Editing a nanobody against a bacterial stress-response A/B barrel protein

The starting design is a nanobody that sits across helices and a strand of its target, a bacterial stress-response A/B barrel domain-containing protein.

Target sequence: MITHVVMMKFKPEVCDNDIDELEALLDGLPDKIDEIQSYDFGRDLVGSDRSYNFALVSVFANRDTLKHYQEHPAHQVVVKKLGGMCEHIAVVDYRNAPYRQQDENEPDPLKRNDLFRRP

Starting nanobody: QVQLQESGGGLVQAGESLRLSCAASGGTSIIVTMGWFRQAPGKEREFVASINGYFGTTYAMDFVKGRFTISRDNSKNTLYLQMNSLKPEDTAVYYCAAQVGFADPEDPDLYSYWGQGTQVTVSS

In silico complex, binder last:
């Protein structure tokens, strides 16, 4: 399982109507894209200069299903809207810890003696 | 539909420079990120550098920082990799790739389009 996290910093001219349109597009994606296992998004509560304005947290079975989601025409409409609305986008993709459930004794990507480097 | 075509590879001596090009054509309006990967014989494909088309931000791996520079021609959908101070360990096939969504630029599995690759050989 892969969790795909997107945080969005909007341009100053973005208004509530723009965000309403984005939300409507995002609401429609789970019904159009079978690869989406979980899809949650929302506006920042505080609105401080340190905060991003909006976040999406989504879950996919693996990298292939995440890639198929990104290639889907309905998602590409969202990408273009975000490209016009945002001054910055941050992304984190991480593997959910299903490792404990399957191969709890088998070593895997969490073997830390070989994974202390960071990008 | 997106097609990527690399050029500029070849044989050079250690310490020399080489500039790779990647021309993007077809439905290029969907490209979010373009990147360079490389693959030496018997090794996995590894990320080298990327540039984001919407924000212009660039990122390069530590093992090439200060030596390799990624850039893009705004008008041509052409990606460049300037490789200076080449070392024998830089010998690999270099691939151009494109992402069509906002995703981790280091993950090759999240790139949708790939070029055929260009060989770079650095002799000692």
């Amino acid at each position: 399982m892969i969790t795909h996290v997107v945080m969005m910093k909007f341009k100053p001219e973005v208004c509530d109507n723009d965000i309403d349109e984005l939300e409507a597009l995002l609401d429609g994606l789970p019904d159009k894209i079978d690869e989406i296992q979980s899809y949650d998004f929302g506006r920042d509560l505080v609105g401080s200069d340190r905060s991003y304005n909006f976040a999406l947290v989504s879950v996919f079975a693996n990298r292939d299903t995440l890639k198929h989601y990104q290639e889907h025409p309905a998602h590409q409409v969202v990408v273009k809207k975000l490209g016009g609305m945002c001054e910055h986008i941050a992304v984190v993709d991480y593997r959910n810890a299903p490792y404990r459930q399957q191969d709890e004794n088998e070593p895997d990507p969490l073997k830390r003696n070989d994974l202390f480097r960071r990008p | 539909q997106v097609q990527l075509q690399e050029s500029g590879g070849g044989l050079v001596q250690a310490g020399e420079s080489l500039r790779l090009s990647c021309a993007a054509s077809g439905g290029t309006s969907i490209i979010v990120t373009m990147g360079w990967f490389r693959q030496a014989p018997g090794k996995e494909r590894e990320f080298v550098a990327s540039i984001n088309g919407y924000f212009g931000t660039t990122y390069a791996m530590d093992f090439v920082k200060g030596r390799f520079t990624i850039s893009r021609d705004n008008s041509k959908n052409t990606l460049y990799l300037q490789m200076n101070s080449l070392k024998p360990e830089d010998t690999a096939v270099y691939y151009c790739a494109a992402q069509v969504g906002f995703a981790d630029p280091e993950d090759p599995d999240l790139y949708s389009y790939w070029g055929q690759g260009t060989q770079v050989t650095v002799s000692s």

Numbering runs sequentially along each chain, without an antibody scheme. In CDR1, Ile30 rests on target Gln76. In CDR2, Tyr54 meets target Gly83, and Phe55 covers target Cys86 through Ile89. CDR3 sets Phe102 against target Val79 and Ile89, and gathers Asp107, Asp109 and Leu110 around target Arg63.

Every structure and binding outcome here is computed rather than measured. Each round edits the parent sequence, meaning the best nanobody so far.

1. Binder Val100 leans on target Glu71, and binder Leu110 on target Arg63 and Leu66. In which direction do V100T and L110E together push predicted binding? Result: Sharply downward. The variant finds no reliable pose. Making two nonpolar contacts polar probably costs packing, though the edits cannot be judged separately.

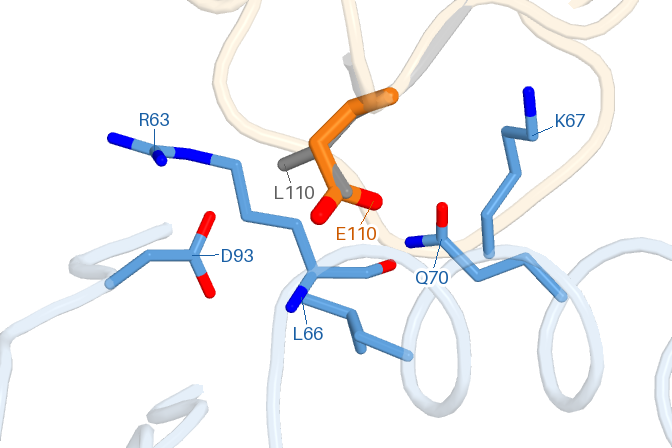
L110E overlaid on the earlier pose, with the old side chain gray, the new one orange, and target Arg63, Leu66, Lys67, Gln70 and Asp93 blue. Dashes in these pictures mark polar contacts in a single prediction; the text goes by what most predictions agree on, which may be fewer bonds.

2. Binder Gly101 grazes target Gln70, His75 and Val79. How would G101M change the modelled interaction? Result: It would weaken it greatly. No convincing pose remains, suggesting that methionine lacks room or that the loop needs glycine's flexibility.

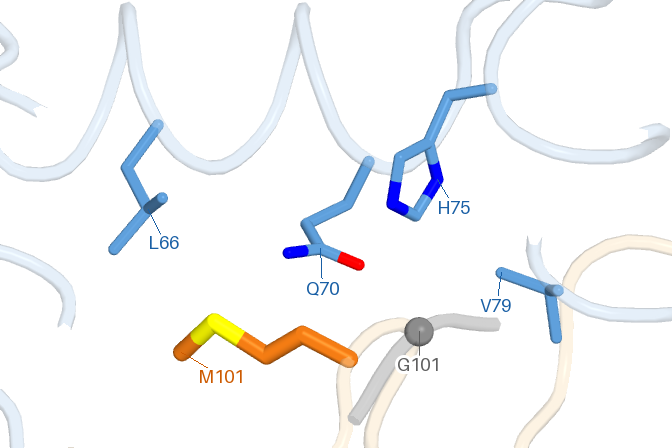
G101M with target Leu66, Gln70, His75 and Val79.

3. Binder Ser29 only brushes target Lys80. Claim: the S29L variant is a better predicted binder than the parent sequence. Agree or disagree? Result: Agree, and S29L is carried forward. Leucine lies against target Glu71 and Gln76, while binder Ile30 gains a backbone hydrogen bond to target Gln76 and packing against Val79 and Lys80. Better seating of CDR1 seems to outweigh losses in CDR3, including Asp109's salt bridge to target Arg63.

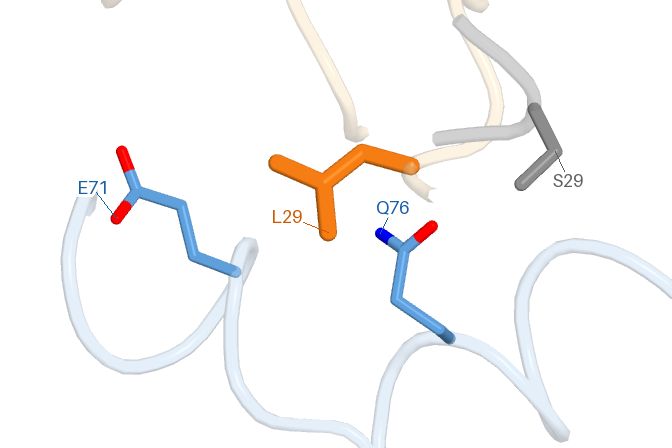
S29L with target Glu71 and Gln76, the old binder overlaid on the new pose.

4. Binder Ile30 contacts target Gln76, Val79 and Lys80, and binder Asp107 forms a salt bridge with target Arg63. Do I30E and D107F leave predicted binding unchanged? Result: No, it goes down. Glu30 keeps isoleucine's contacts, while Phe107 touches the arginine without pairing charges. The lost bridge or a carboxylate beside valine could be responsible.

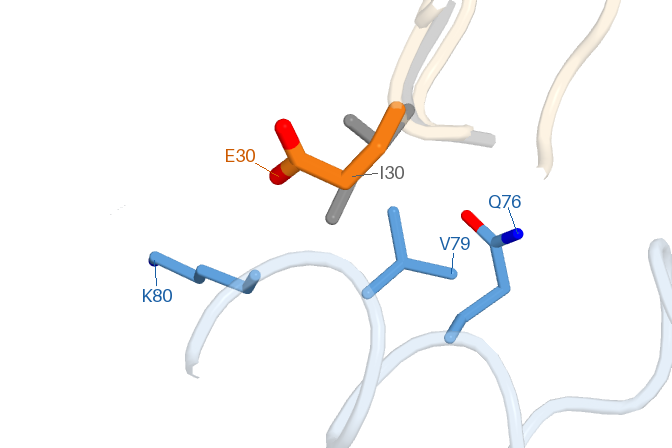
I30E with target Gln76, Val79 and Lys80.

5. Binder Ala103 lightly touches target Gln70, Val91 and Asp93. In which direction does A103W push computed binding? Result: Far downward. The nanobody can no longer be placed with confidence, probably because the indole ring is too large for this spot.

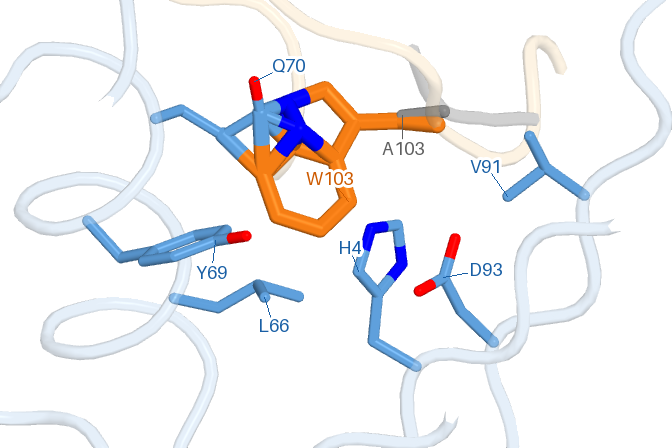
A103W with target His4, Leu66, Tyr69, Gln70, Val91 and Asp93.

6. Binder Phe102 nestles against target Val79, Leu82 and Ile89, with a backbone hydrogen bond to Gln70. Binder Asp107 pairs with target Arg63. How would F102D with D107E change the predicted interaction? Result: It would weaken it severely, leaving no dependable pose. Charge on a hydrophobic patch is the likelier cause, but neither edit is tested alone.

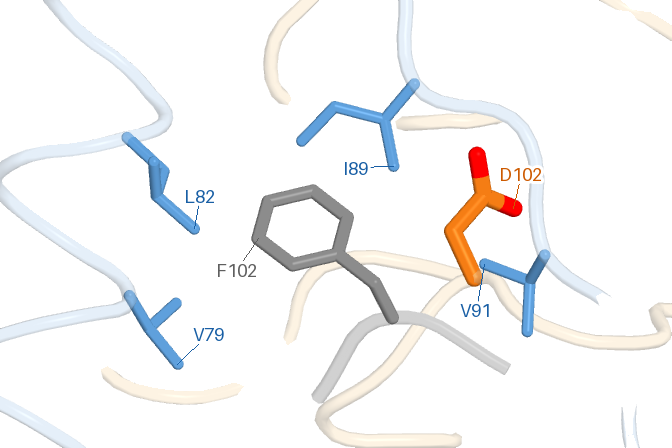
F102D overlaid on the earlier pose, with target Val79, Leu82, Ile89 and Val91.

7. Binder Pro108 has no lasting target contact, while binder Asp109 touches target Arg63 and makes a backbone hydrogen bond to Lys67. Claim: P108E with D109E improves predicted binding. Agree or disagree? Result: Agree, and both edits join the parent sequence. Glu109 adds a salt bridge to target Arg63, binder Leu110 regains target Leu66, and Glu108 stays unengaged. Glutamate's longer reach at 109 may help, though the credit cannot be divided.

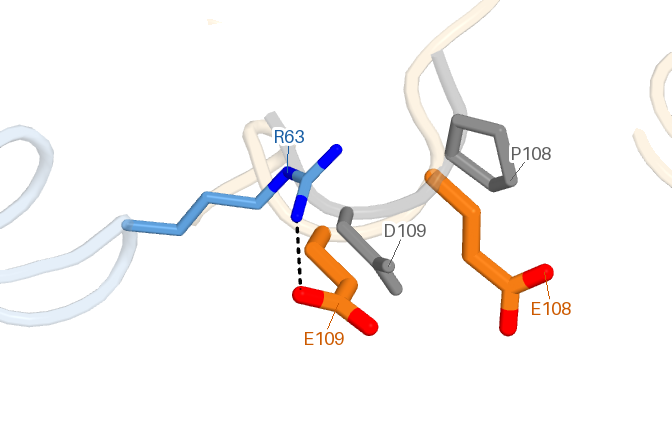
D109E and P108E with target Arg63.

8. Binder Leu29 rests on target Glu71 and Gln76. Does L29E leave predicted binding unchanged? Result: Yes, roughly, so leucine stays. Glu29 loses target Glu71 but still lies against Gln76, which may be enough here.

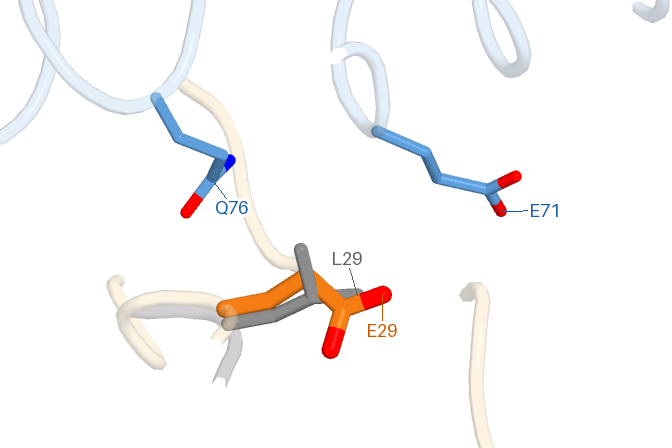
L29E with target Glu71 and Gln76.

9. Binder Phe55 covers target Cys86 through Ile89, and binder Phe102 sits on target Val79, Leu82 and Ile89. In which direction do F55G and F102Y push modelled binding? Result: Downward. Tyr102 keeps the ring's contacts and adds a hydrogen bond to the backbone of target Val79, but Gly55 holds nothing. That lost packing plausibly dominates, although tyrosine's own effect is unknown.

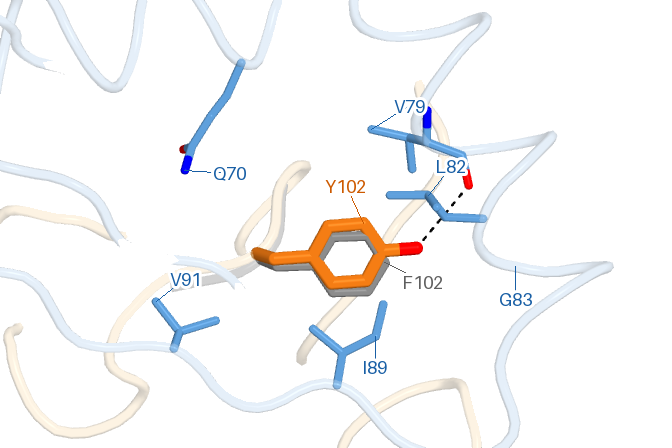
F102Y with target Gln70, Val79, Leu82, Gly83, Ile89 and Val91.

10. Binder Asp107 lies against target Arg63 in a salt bridge. How would D107H change the predicted interaction? Result: It would weaken it greatly. His107 makes no stable contact, binder Leu110 leaves target Arg63 and Leu66 for Asp93, and binder Glu109 loses its bond to target Lys67. The aspartate appears to anchor this stretch of CDR3.

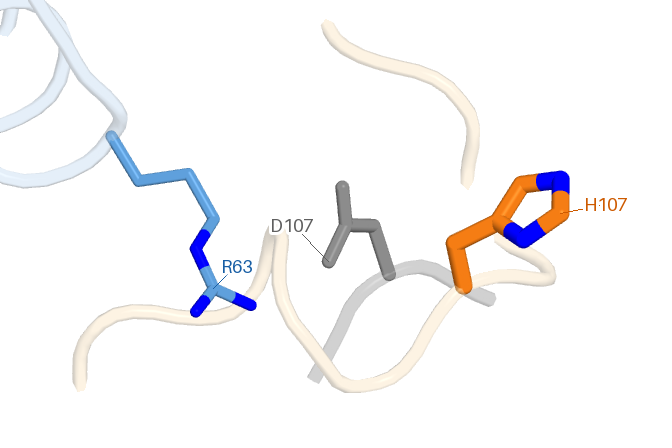
D107H with target Arg63.

11. Binder Tyr54 touches target Gly83. Claim: the Y54F variant is expected to bind better than the parent sequence. Agree or disagree? Result: Agree, and Y54F is kept. Phe54 reaches target Val79 as well as Gly83. Without its hydroxyl, the ring probably suits this nonpolar surface better.

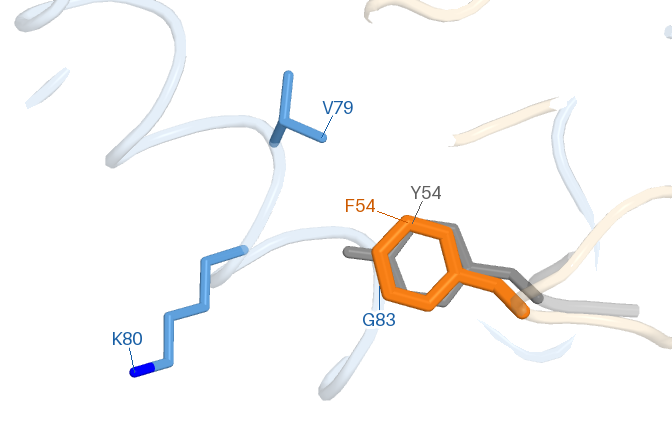
Y54F with target Val79, Lys80 and Gly83.

12. Binder Phe55 lies along target Cys86, Glu87, His88 and Ile89. Does F55Y leave computed binding unchanged? Result: No, it falls steeply. Tyrosine touches the same residues, but the pose shifts, perhaps because the hydroxyl cannot fit otherwise.

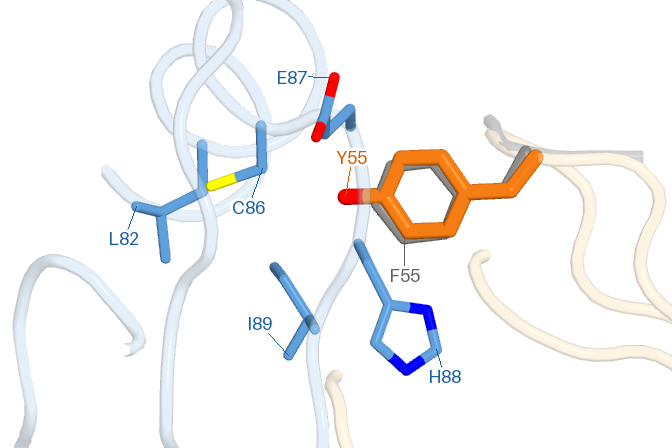
F55Y with target Leu82 and Cys86 through Ile89.

13. Binder Leu29 meets target Glu71 and Gln76, while binder Pro105 has no consistent partner. In which direction do L29Q and P105N push predicted binding? Result: Downward. Gln29 still touches target Gln76 and hydrogen-bonds to the backbone of Glu71, and Asn105 remains free. The contacts do not explain the drop; losing proline might loosen CDR3.

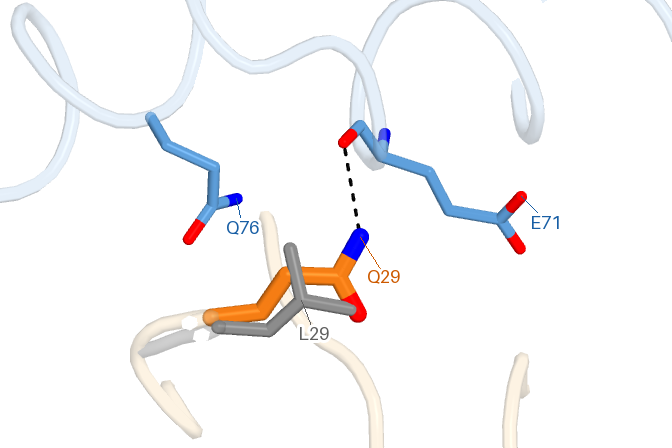
L29Q with target Glu71 and Gln76.

14. Binder Asp104 now only skims target Asp93. How would D104Y change the modelled interaction? Result: It would weaken it greatly. Tyr104 presses against target Asp93 and makes a backbone hydrogen bond to it, so the contacts leave this loss unexplained.

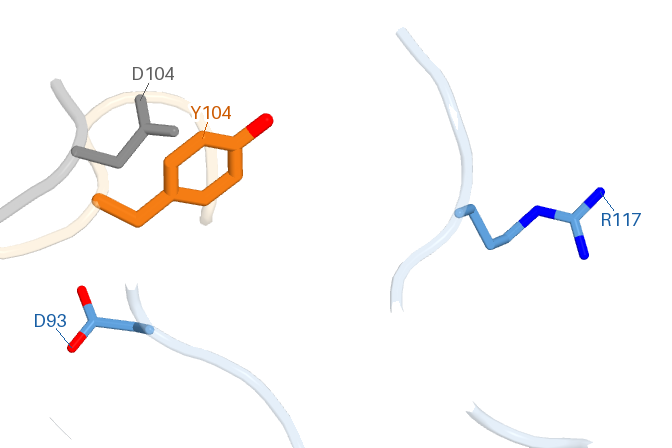
D104Y with target Asp93 and Arg117.

15. Binder Phe55 spans target Cys86 through Ile89. Claim: the F55A variant is a better predicted binder than the parent sequence. Agree or disagree? Result: Disagree; it is predicted to bind worse. Alanine just grazes target Glu87 and is presumably too short to replace the ring.

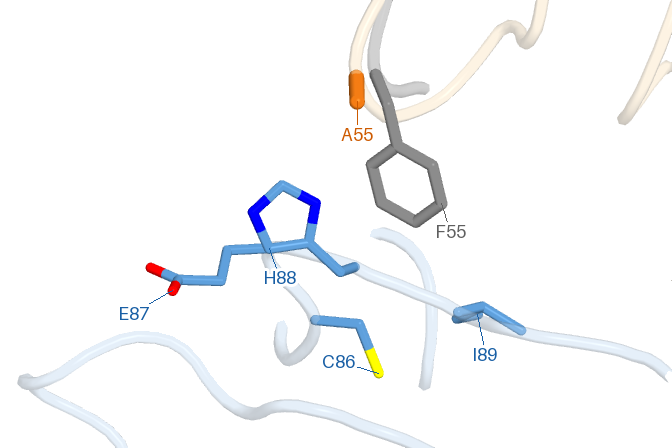
F55A with target Cys86 through Ile89.

16. Binder Phe55 again starts against target Cys86 through Ile89. Does F55K leave predicted binding unchanged? Result: No, it goes down. Lysine contacts target Glu87 and hydrogen-bonds to its backbone, which apparently cannot make up for the ring's broader packing.

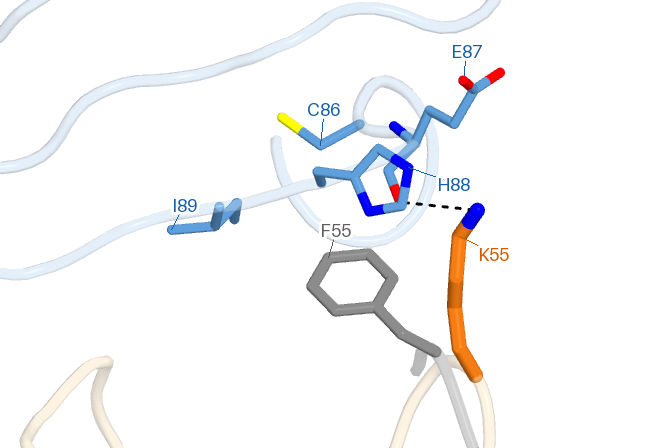
F55K with target Cys86 through Ile89.

The best design comes from round 11 and carries S29L, Y54F, P108E and D109E. It is predicted to bind far better than the start, with a confidently modelled interface.

Final nanobody: QVQLQESGGGLVQAGESLRLSCAASGGTLIIVTMGWFRQAPGKEREFVASINGFFGTTYAMDFVKGRFTISRDNSKNTLYLQMNSLKPEDTAVYYCAAQVGFADPEDEELYSYWGQGTQVTVSS

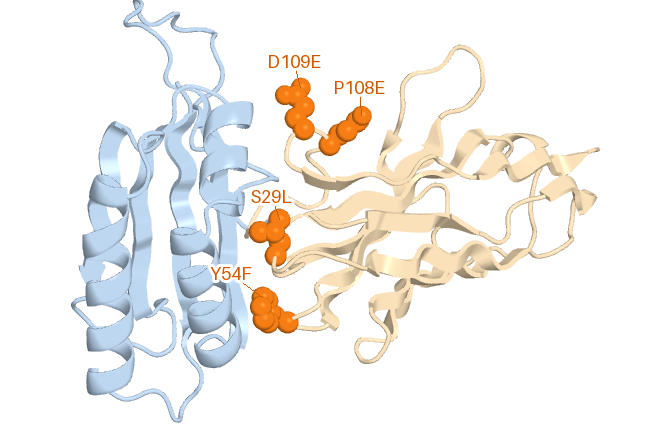
The final complex, with the target pale blue, the binder pale orange and side chains that differ from the start as orange spheres.

Against this target, the predictions favor hydrophobic rings on the surface around target Val79, Leu82, Gly83 and Ile89, supplied by binder Phe54, Phe55 and Phe102. Phenylalanine beats tyrosine at 54 and every alternative tried at 55. They also favor acidic partners for target Arg63, namely binder Asp107 and Glu109, with Leu110 packed alongside. In CDR1, binder Ile30 sits on target Val79 and Lys80, and position 29 appears to want a side chain that reaches target Gln76, with leucine and glutamate about equal.

The predictions argue against bulky replacements at binder Gly101, Ala103 and Asp104, and against removing the charge at 107. Acids at binder positions 30, 102 and 110 also look unfavorable, though that evidence comes only from paired edits.